Researcher: The target is a bacterial type II toxin-antitoxin toxin of the RelE/ParE family, or possibly one domain of it: MMKVSADKRIEQFLGKLPKEDKARVNRTVQFFKDKGFLLDERYLKKLTKSIWELRPGRVRLLFGVVNDEAVVVNGFIKKTQKTPKKEIDLALNRIKKYL

The starting antibody Fv, numbered sequentially along each chain, is: VH: EVQLQESGPSLVKPSQTLSLTCSVTGDSITRDMWSWIRKFPGNKLEYMGYIDIYGDTLYHPSLKSRISITRDTSKNQYYLQLNSVTTEDTATYYCASNTWLVWGAGTTVTVSS VL: DIVLTQSPATLSVTPGDSVSLSCRASQSVGSYLHWYQQKSHESPRLLIKYATTSMSGIPSRFSGSGSGTDFTLSINSVETEDFGMYFCQQGKSDPKTFGGGTKLEIK

A model of the two together, with the target as the first chain:
Amino acid sequence: MMKVSADKRIEQFLGKLPKEDKARVNRTVQFFKDKGFLLDERYLKKLTKSIWELRPGRVRLLFGVVNDEAVVVNGFIKKTQKTPKKEIDLALNRIKKYL
Amino acid sequence: EVQLQESGPSLVKPSQTLSLTCSVTGDSITRDMWSWIRKFPGNKLEYMGYIDIYGDTLYHPSLKSRISITRDTSKNQYYLQLNSVTTEDTATYYCASNTWLVWGAGTTVTVSS
Amino acid sequence: DIVLTQSPATLSVTPGDSVSLSCRASQSVGSYLHWYQQKSHESPRLLIKYATTSMSGIPSRFSGSGSGTDFTLSINSVETEDFGMYFCQQGKSDPKTFGGGTKLEIK
Repeated sequence: MMKVSADKRIEQFLGKLPKEDKARVNRTVQFFKDKGFLLDERYLKKLTKSIWELRPGRVRLLFGVVNDEAVVVNGFIKKTQKTPKKEIDLALNRIKKYL
Repeated sequence: EVQLQESGPSLVKPSQTLSLTCSVTGDSITRDMWSWIRKFPGNKLEYMGYIDIYGDTLYHPSLKSRISITRDTSKNQYYLQLNSVTTEDTATYYCASNTWLVWGAGTTVTVSS
Repeated sequence: DIVLTQSPATLSVTPGDSVSLSCRASQSVGSYLHWYQQKSHESPRLLIKYATTSMSGIPSRFSGSGSGTDFTLSINSVETEDFGMYFCQQGKSDPKTFGGGTKLEIK
């Protein structure tokens, strides 16, 4: 079972989501906790060597793995097919504080 | 520990509806994405569609007018319904988990008059 | 639909031989290419996910390589239990599609 935690900024982002988006996030995070990196590419993608993306509906959650724990450090609503570089760079910068 | 088993008729007449059940044990049907895949004579595989963890479906475009995938969480089962079958729908039908690590044993369905 | 072309269609080998099975995609699928084995009277089994990642419990003689449009499944020193069908499958784009398969047979 995969351990998952979130940066404080992610709690605020999630709190502002509409009810249906929150429900999809909760279900997808639980799915990831249960299956880890075996999730179908509909739900989980690798963006860089160190940054992964969970894909609950229209929400995107970027995380890195630190001490066998997935730490979610960025979240946003999908606007384009490809994840913007700025969101990836923000996740890379934030994950450094968890080293 | 997760097991899937297909069940349903082995023979269906043309123009009828093919209905199959996948019974899942060892995991809750709401915790995974569940697929239907079929293998035609000659070993060609076709991904027919899925029902996801949210209960939403995606279907192969060539089947979209005839296919329905549903689930019953109280029975821990999901279903395939394929309308207006022809002999070209003769195949072995498999259910499979999201990770595609676990497939059912398959059930062979022949469409013939 | 993304078309996956597998070659050869049939590969006849003696146990102990090393072989390579090819899968070519009609357009790039990145690394979202997966390999399955199906032995006679059995369900398909996932061998390799994301082009190169071997699944737990899969013998080390199986390995995957490639990205984009050209992918290879390698079997070093084929064993008698390895005979059967091998399929590639892409997950990059819906609908998910399979290759036509390669039959690995004795002799």

Modeller: All structures and binding outcomes here are computed, with no experiments behind them.

Researcher: Light Lys92, in CDR-L3, grazes target Glu41. Does mutating lysine 92 to arginine raise, lower or preserve predicted binding?

Modeller: It roughly preserves it. Arginine rests against Glu41, but keeping the same charge probably changes little. The working design keeps lysine.

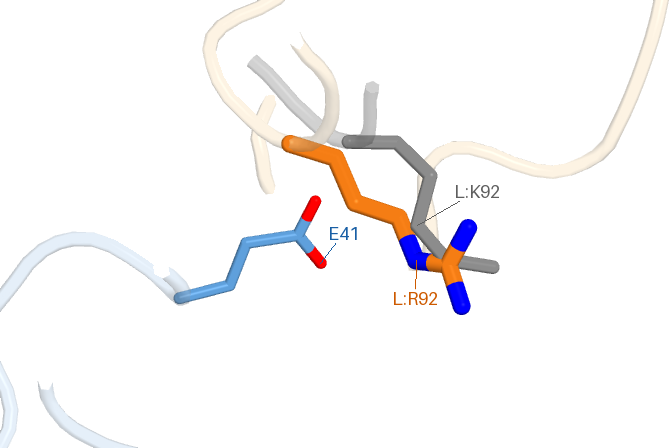
Light lysine 92 to arginine beside target Glu41, with the old side chain overlaid in gray, the new one orange and target residues blue. In every panel, a dashed line is a polar contact in that particular model; the discussion ignores those that don't recur across predictions.

Researcher: Heavy Thr99, in CDR-H3, has no steady target contact, while light Lys96, in CDR-L3, forms a salt bridge with target Asp40. Does changing threonine 99 to leucine and lysine 96 to histidine strengthen or weaken the complex?

Modeller: It weakens the predicted complex greatly, leaving no reliable binding mode. Mostly uncharged histidine may fail to hold Asp40, though leucine could share the blame.

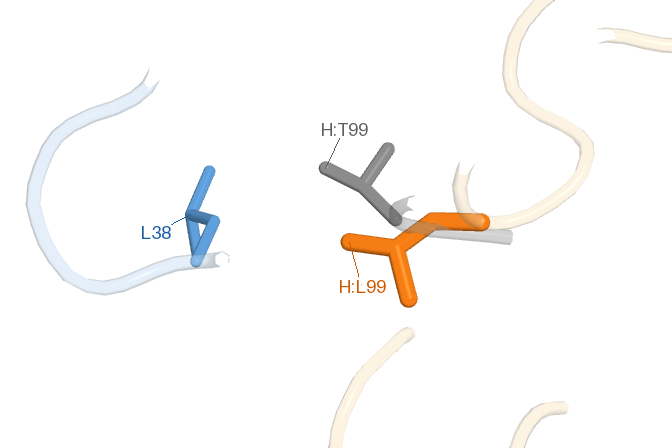
Heavy threonine 99 to leucine, with target Leu38.

Researcher: Heavy Asp52, in CDR-H2, makes a salt bridge with target Arg42. What does aspartate 52 to glycine do to the complex?

Modeller: It sharply reduces predicted strength, and the antibody cannot be placed with confidence. Glycine offers Arg42 no countercharge, which suggests that this bridge anchors the interface.

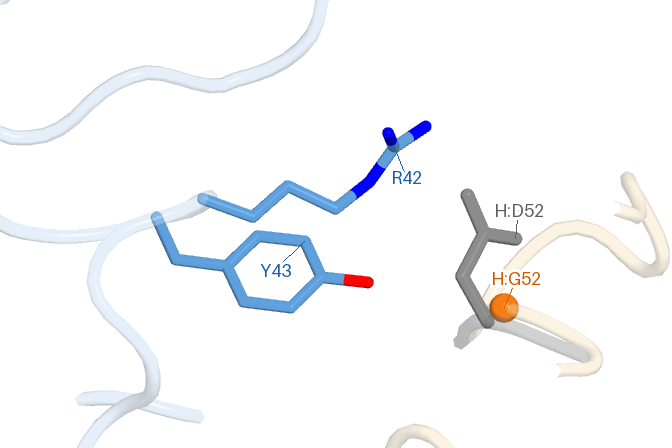
Heavy aspartate 52 to glycine, laid onto the earlier pose, with target Arg42 and Tyr43.

Researcher: Another mutant changes that Arg42 partner, heavy aspartate 52, to tyrosine, and light tyrosine 32 to aspartate, at a CDR-L1 site without steady target contact. Should this pair be avoided?

Modeller: Yes, predicted binding drops steeply, with no trustworthy pose. Tyrosine, like glycine, removes the charge facing Arg42, although the light mutation may also contribute.

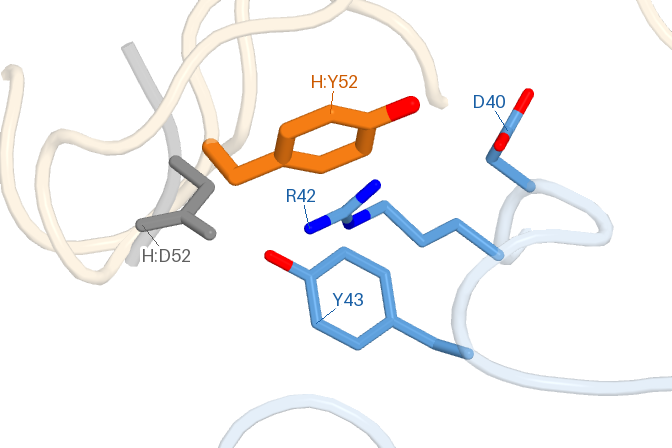
Heavy aspartate 52 to tyrosine, with target Asp40, Arg42 and Tyr43.

Researcher: Neither heavy Thr99 nor light Gly91, in CDR-L3, touches the target consistently. With threonine 99 to glycine and glycine 91 to tyrosine, does the mutant hold on as well?

Modeller: No, it is predicted to hold on less well. Light Tyr91 lies against target Asp40 and light Lys49 reaches target Leu38, but heavy Met33 loses Asp40, and heavy Gly99 makes no lasting contact. The ring may crowd that spot, or glycine may loosen CDR-H3.

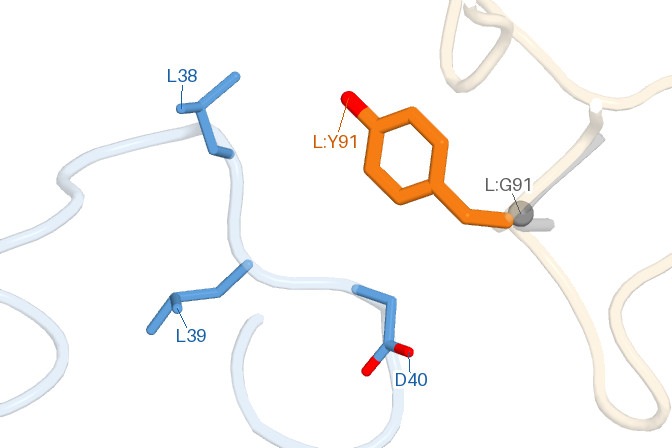
Light glycine 91 to tyrosine, old binder overlaid on the new pose, with target Leu38, Leu39 and Asp40.

Researcher: Light Tyr32 has no regular partner on the target. Is tyrosine 32 to arginine better, worse or the same for binding?

Modeller: Better, by prediction, so this mutant becomes the working design. Arginine hydrogen-bonds to the backbone of target Leu39, and heavy Asp52 now nestles against target Tyr43. A long, positive side chain plausibly suits this target loop, which carries Asp40 and Glu41.

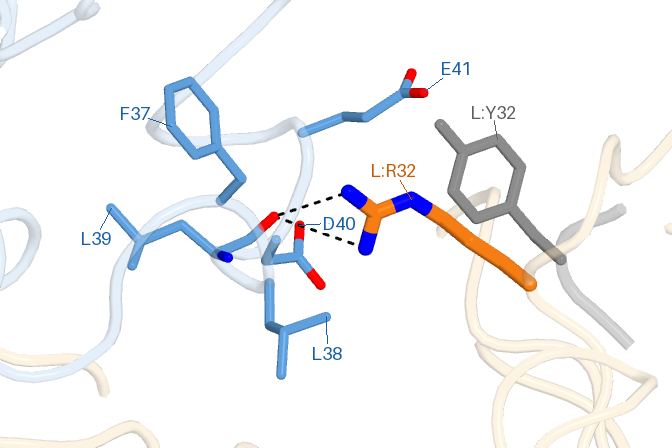
Light tyrosine 32 to arginine, old binder overlaid on the new pose, with target Leu39, Asp40 and Glu41.

Researcher: Heavy Arg31, in CDR-H1, brushes target Phe31, Asp34 and Lys35. Heavy Tyr54, in CDR-H2, packs against target Arg24, Arg27 and Tyr43 and hydrogen-bonds to Thr28. Do arginine 31 to histidine and tyrosine 54 to glycine together raise, lower or preserve binding?

Modeller: They lower predicted binding. Histidine only skims Phe31 and Lys35, and glycine scarcely reaches Arg27. Heavy Asn98 gains a hydrogen bond to target Asp40, but that probably cannot replace the ring's contacts. Neither mutation's effect is isolated.

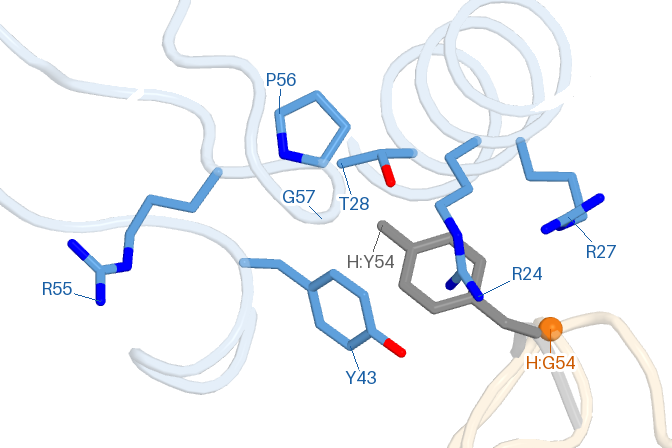
Heavy tyrosine 54 to glycine, with target Arg24, Arg27, Thr28 and Tyr43.

Researcher: Given those contacts of heavy Tyr54, does tyrosine 54 to glutamate alone strengthen or weaken the complex?

Modeller: It weakens the modelled complex. Glutamate packs and forms salt bridges with target Arg24 and Arg27, but gives up Tyr43 and Thr28. In this design, the added charge apparently does not repay those losses.

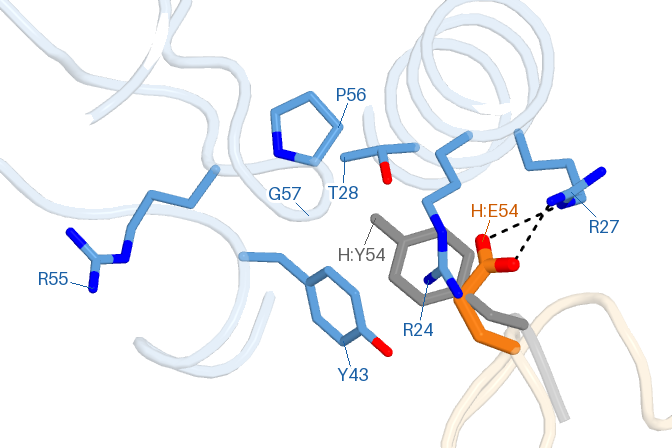
Heavy tyrosine 54 to glutamate, with target Arg24, Arg27, Thr28 and Tyr43.

Researcher: Heavy Arg31 has only its glancing contacts, and neighbouring heavy Asp32 just reaches target Phe31. What do arginine 31 to lysine and aspartate 32 to phenylalanine do to the complex?

Modeller: They weaken it severely in the prediction, and no dependable pose emerges. Phenylalanine may be too bulky beside the target helix, but the lysine cannot be ruled out.

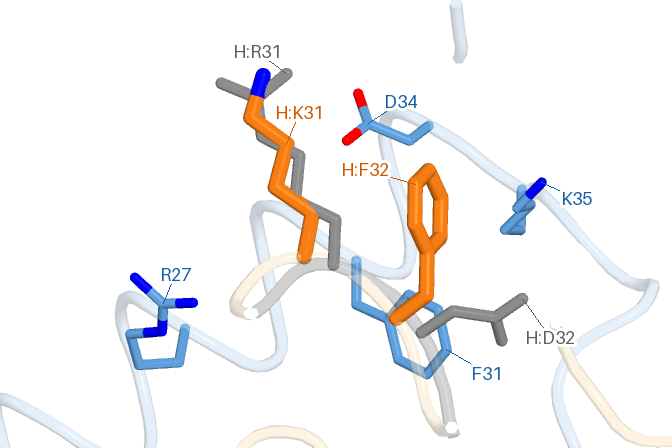
Heavy arginine 31 to lysine and aspartate 32 to phenylalanine, with target Arg27, Phe31, Asp34 and Lys35.

Researcher: Heavy Asp56, in CDR-H2, has a salt bridge to target Arg24. Should aspartate 56 to glycine be avoided?

Modeller: Yes, predicted binding falls. The bridge disappears, and heavy Asp52 loses its hydrogen bond and packing with target Tyr43. Asp56 may therefore also help seat the surrounding loop.

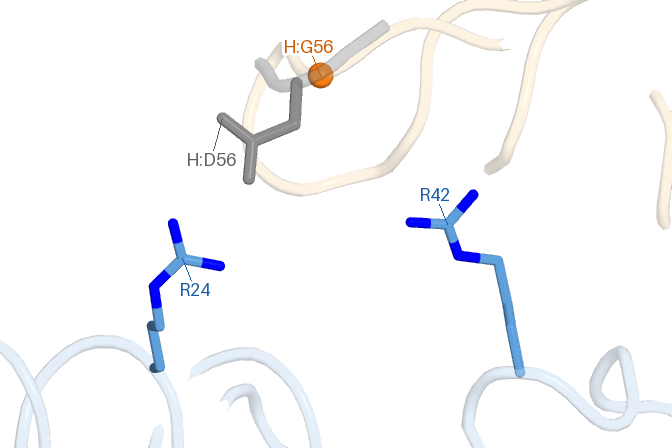
Heavy aspartate 56 to glycine, with target Arg24 and Arg42.

Researcher: Heavy Trp100, in CDR-H3, makes marginal contact with target Lys35. Does the tryptophan 100 to glutamate mutant hold on as well?

Modeller: Yes, and it is expected to hold on even better. Glutamate forms a salt bridge with Lys35, likely more useful than a large ring that hardly engages it. The mutation joins light Arg32 in the working design.

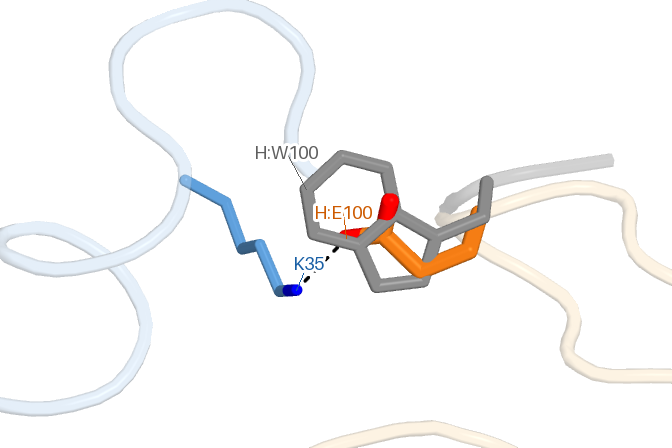
Heavy tryptophan 100 to glutamate, with target Lys35.

Researcher: Heavy Asp52 now bridges to target Arg42 and both packs and hydrogen-bonds with Tyr43. In this background, is aspartate 52 to glycine better, worse or the same?

Modeller: Far worse in the prediction, again without a credible pose. The gains elsewhere apparently cannot substitute for this aspartate.

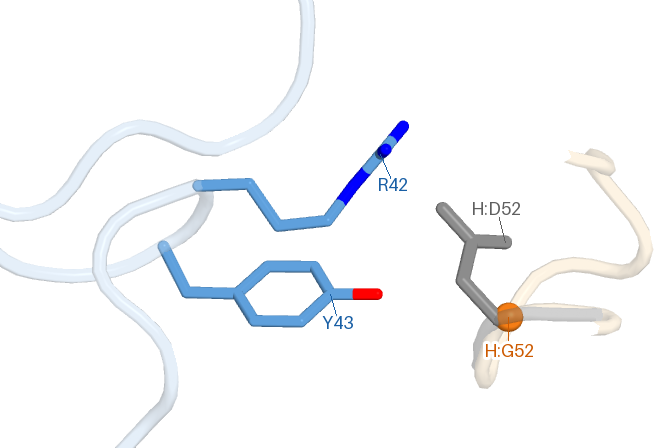
Heavy aspartate 52 to glycine, laid onto the working design's pose, with target Arg42 and Tyr43.

Researcher: Heavy Asp32 grazes target Phe31, and light Gly30, in CDR-L1, has no stable target contact. Do aspartate 32 to asparagine and glycine 30 to serine raise, lower or preserve binding?

Modeller: They raise predicted binding, and both enter the working design. Asparagine settles against Phe31, while serine makes no steady contact. Heavy Asp27 regains a salt bridge to target Lys35 that the starting design has, heavy Glu100 packs against that lysine, and heavy Arg31 meets target Gln30. A neutral amide may suit the aromatic ring better than a charge does, though serine could help indirectly.

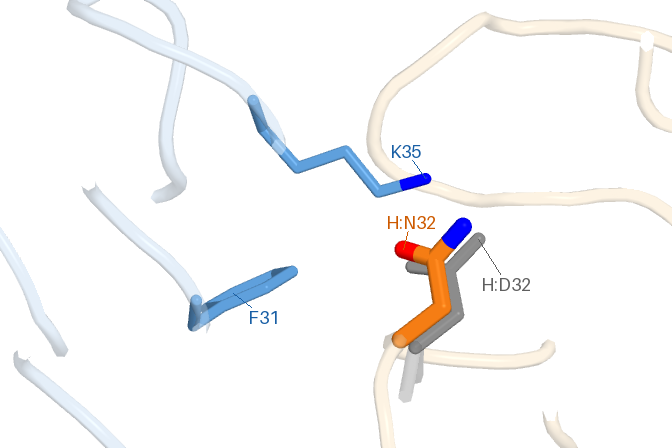
Heavy aspartate 32 to asparagine, with target Phe31 and Lys35.

Researcher: Heavy Tyr54 still touches target Arg24, Arg27, Thr28 and Tyr43. Does tyrosine 54 to glutamate strengthen or weaken this complex?

Modeller: It does neither appreciably in the prediction, so tyrosine stays. Glutamate again trades Thr28 and Tyr43 for salt bridges to both arginines, and heavy Thr30 loses a backbone hydrogen bond to target Arg27. The contacts don't explain why the trade costs less here.

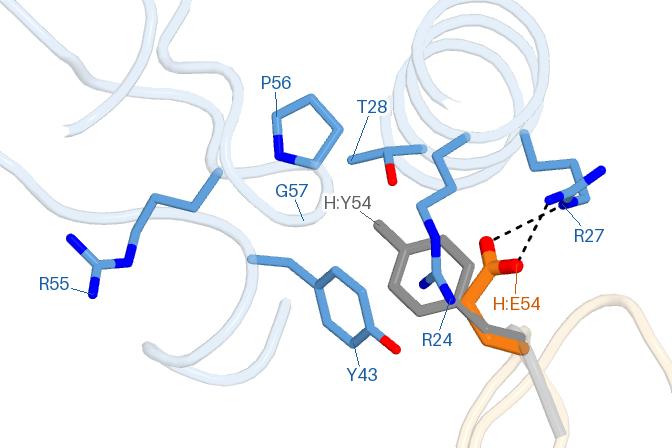
Heavy tyrosine 54 to glutamate in the updated design, with target Arg24, Arg27, Thr28 and Tyr43.

Researcher: Heavy Asn32 rests on target Phe31. Light Arg32 hydrogen-bonds to the target's Leu39 backbone, packs against Asp40 and Glu41, and forms a salt bridge with Glu41. What do asparagine 32 to glycine and arginine 32 to serine do to the complex?

Modeller: They weaken the predicted complex. Glycine hardly touches Phe31, and serine keeps none of arginine's contacts. Heavy Thr99 picks up Phe31, but heavy Thr30 loses its bond to target Arg27, and heavy Arg31 and Glu100 lose their packing on target Gln30 and Lys35. Both replacements may be too short, but their effects cannot be separated.

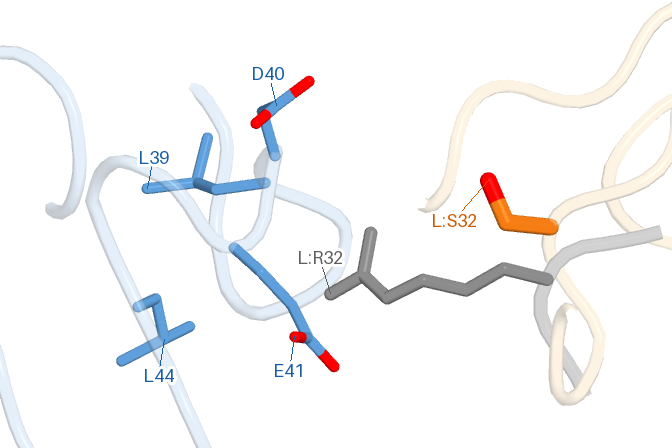
Light arginine 32 to serine, with target Leu39, Asp40 and Glu41.

Researcher: Which design is best overall?

Modeller: The working design with heavy Asn32 and Glu100 and light Ser30 and Arg32. It has a confidently modelled interface and is predicted to bind far better than the start: VH: EVQLQESGPSLVKPSQTLSLTCSVTGDSITRNMWSWIRKFPGNKLEYMGYIDIYGDTLYHPSLKSRISITRDTSKNQYYLQLNSVTTEDTATYYCASNTELVWGAGTTVTVSS VL: DIVLTQSPATLSVTPGDSVSLSCRASQSVSSRLHWYQQKSHESPRLLIKYATTSMSGIPSRFSGSGSGTDFTLSINSVETEDFGMYFCQQGKSDPKTFGGGTKLEIK

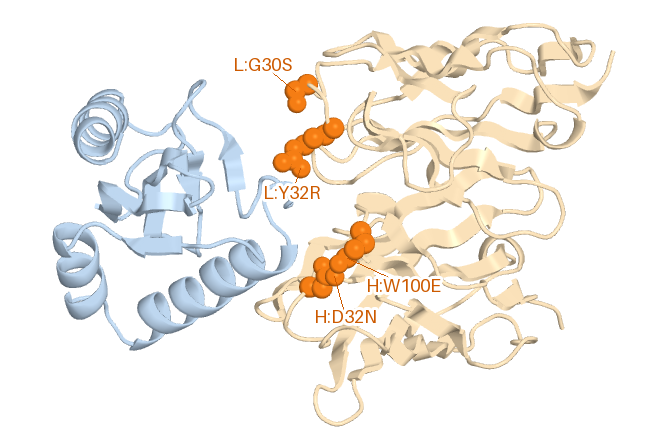
The final complex, with the target pale blue, the binder pale orange and side chains that differ from the start as orange spheres.

Researcher: What does this target want from a binder?

Modeller: The predictions favor matched charges around an aromatic patch. The target's basic residues want acids: heavy Asp52 for Arg42 above all, heavy Asp56 for Arg24, and heavy Asp27 and Glu100 for Lys35. Its acidic loop wants long, positive side chains: light Lys96 for Asp40, and light Arg32 and Lys92 for Glu41.

Target Phe31 and Tyr43 take packing from heavy Asn32, Met33, Ile53 and Tyr54. Tyrosine remains the safer choice at heavy 54, where glutamate at best ties despite its salt bridges.

The predictions argue against stripping the charge from heavy 52 or 56. Less certainly, since these mutations come in pairs, they disfavor bulky rings at heavy 32 or light 91, glycine at heavy 32 or 54, and losing the positive charge at light 32 or 96.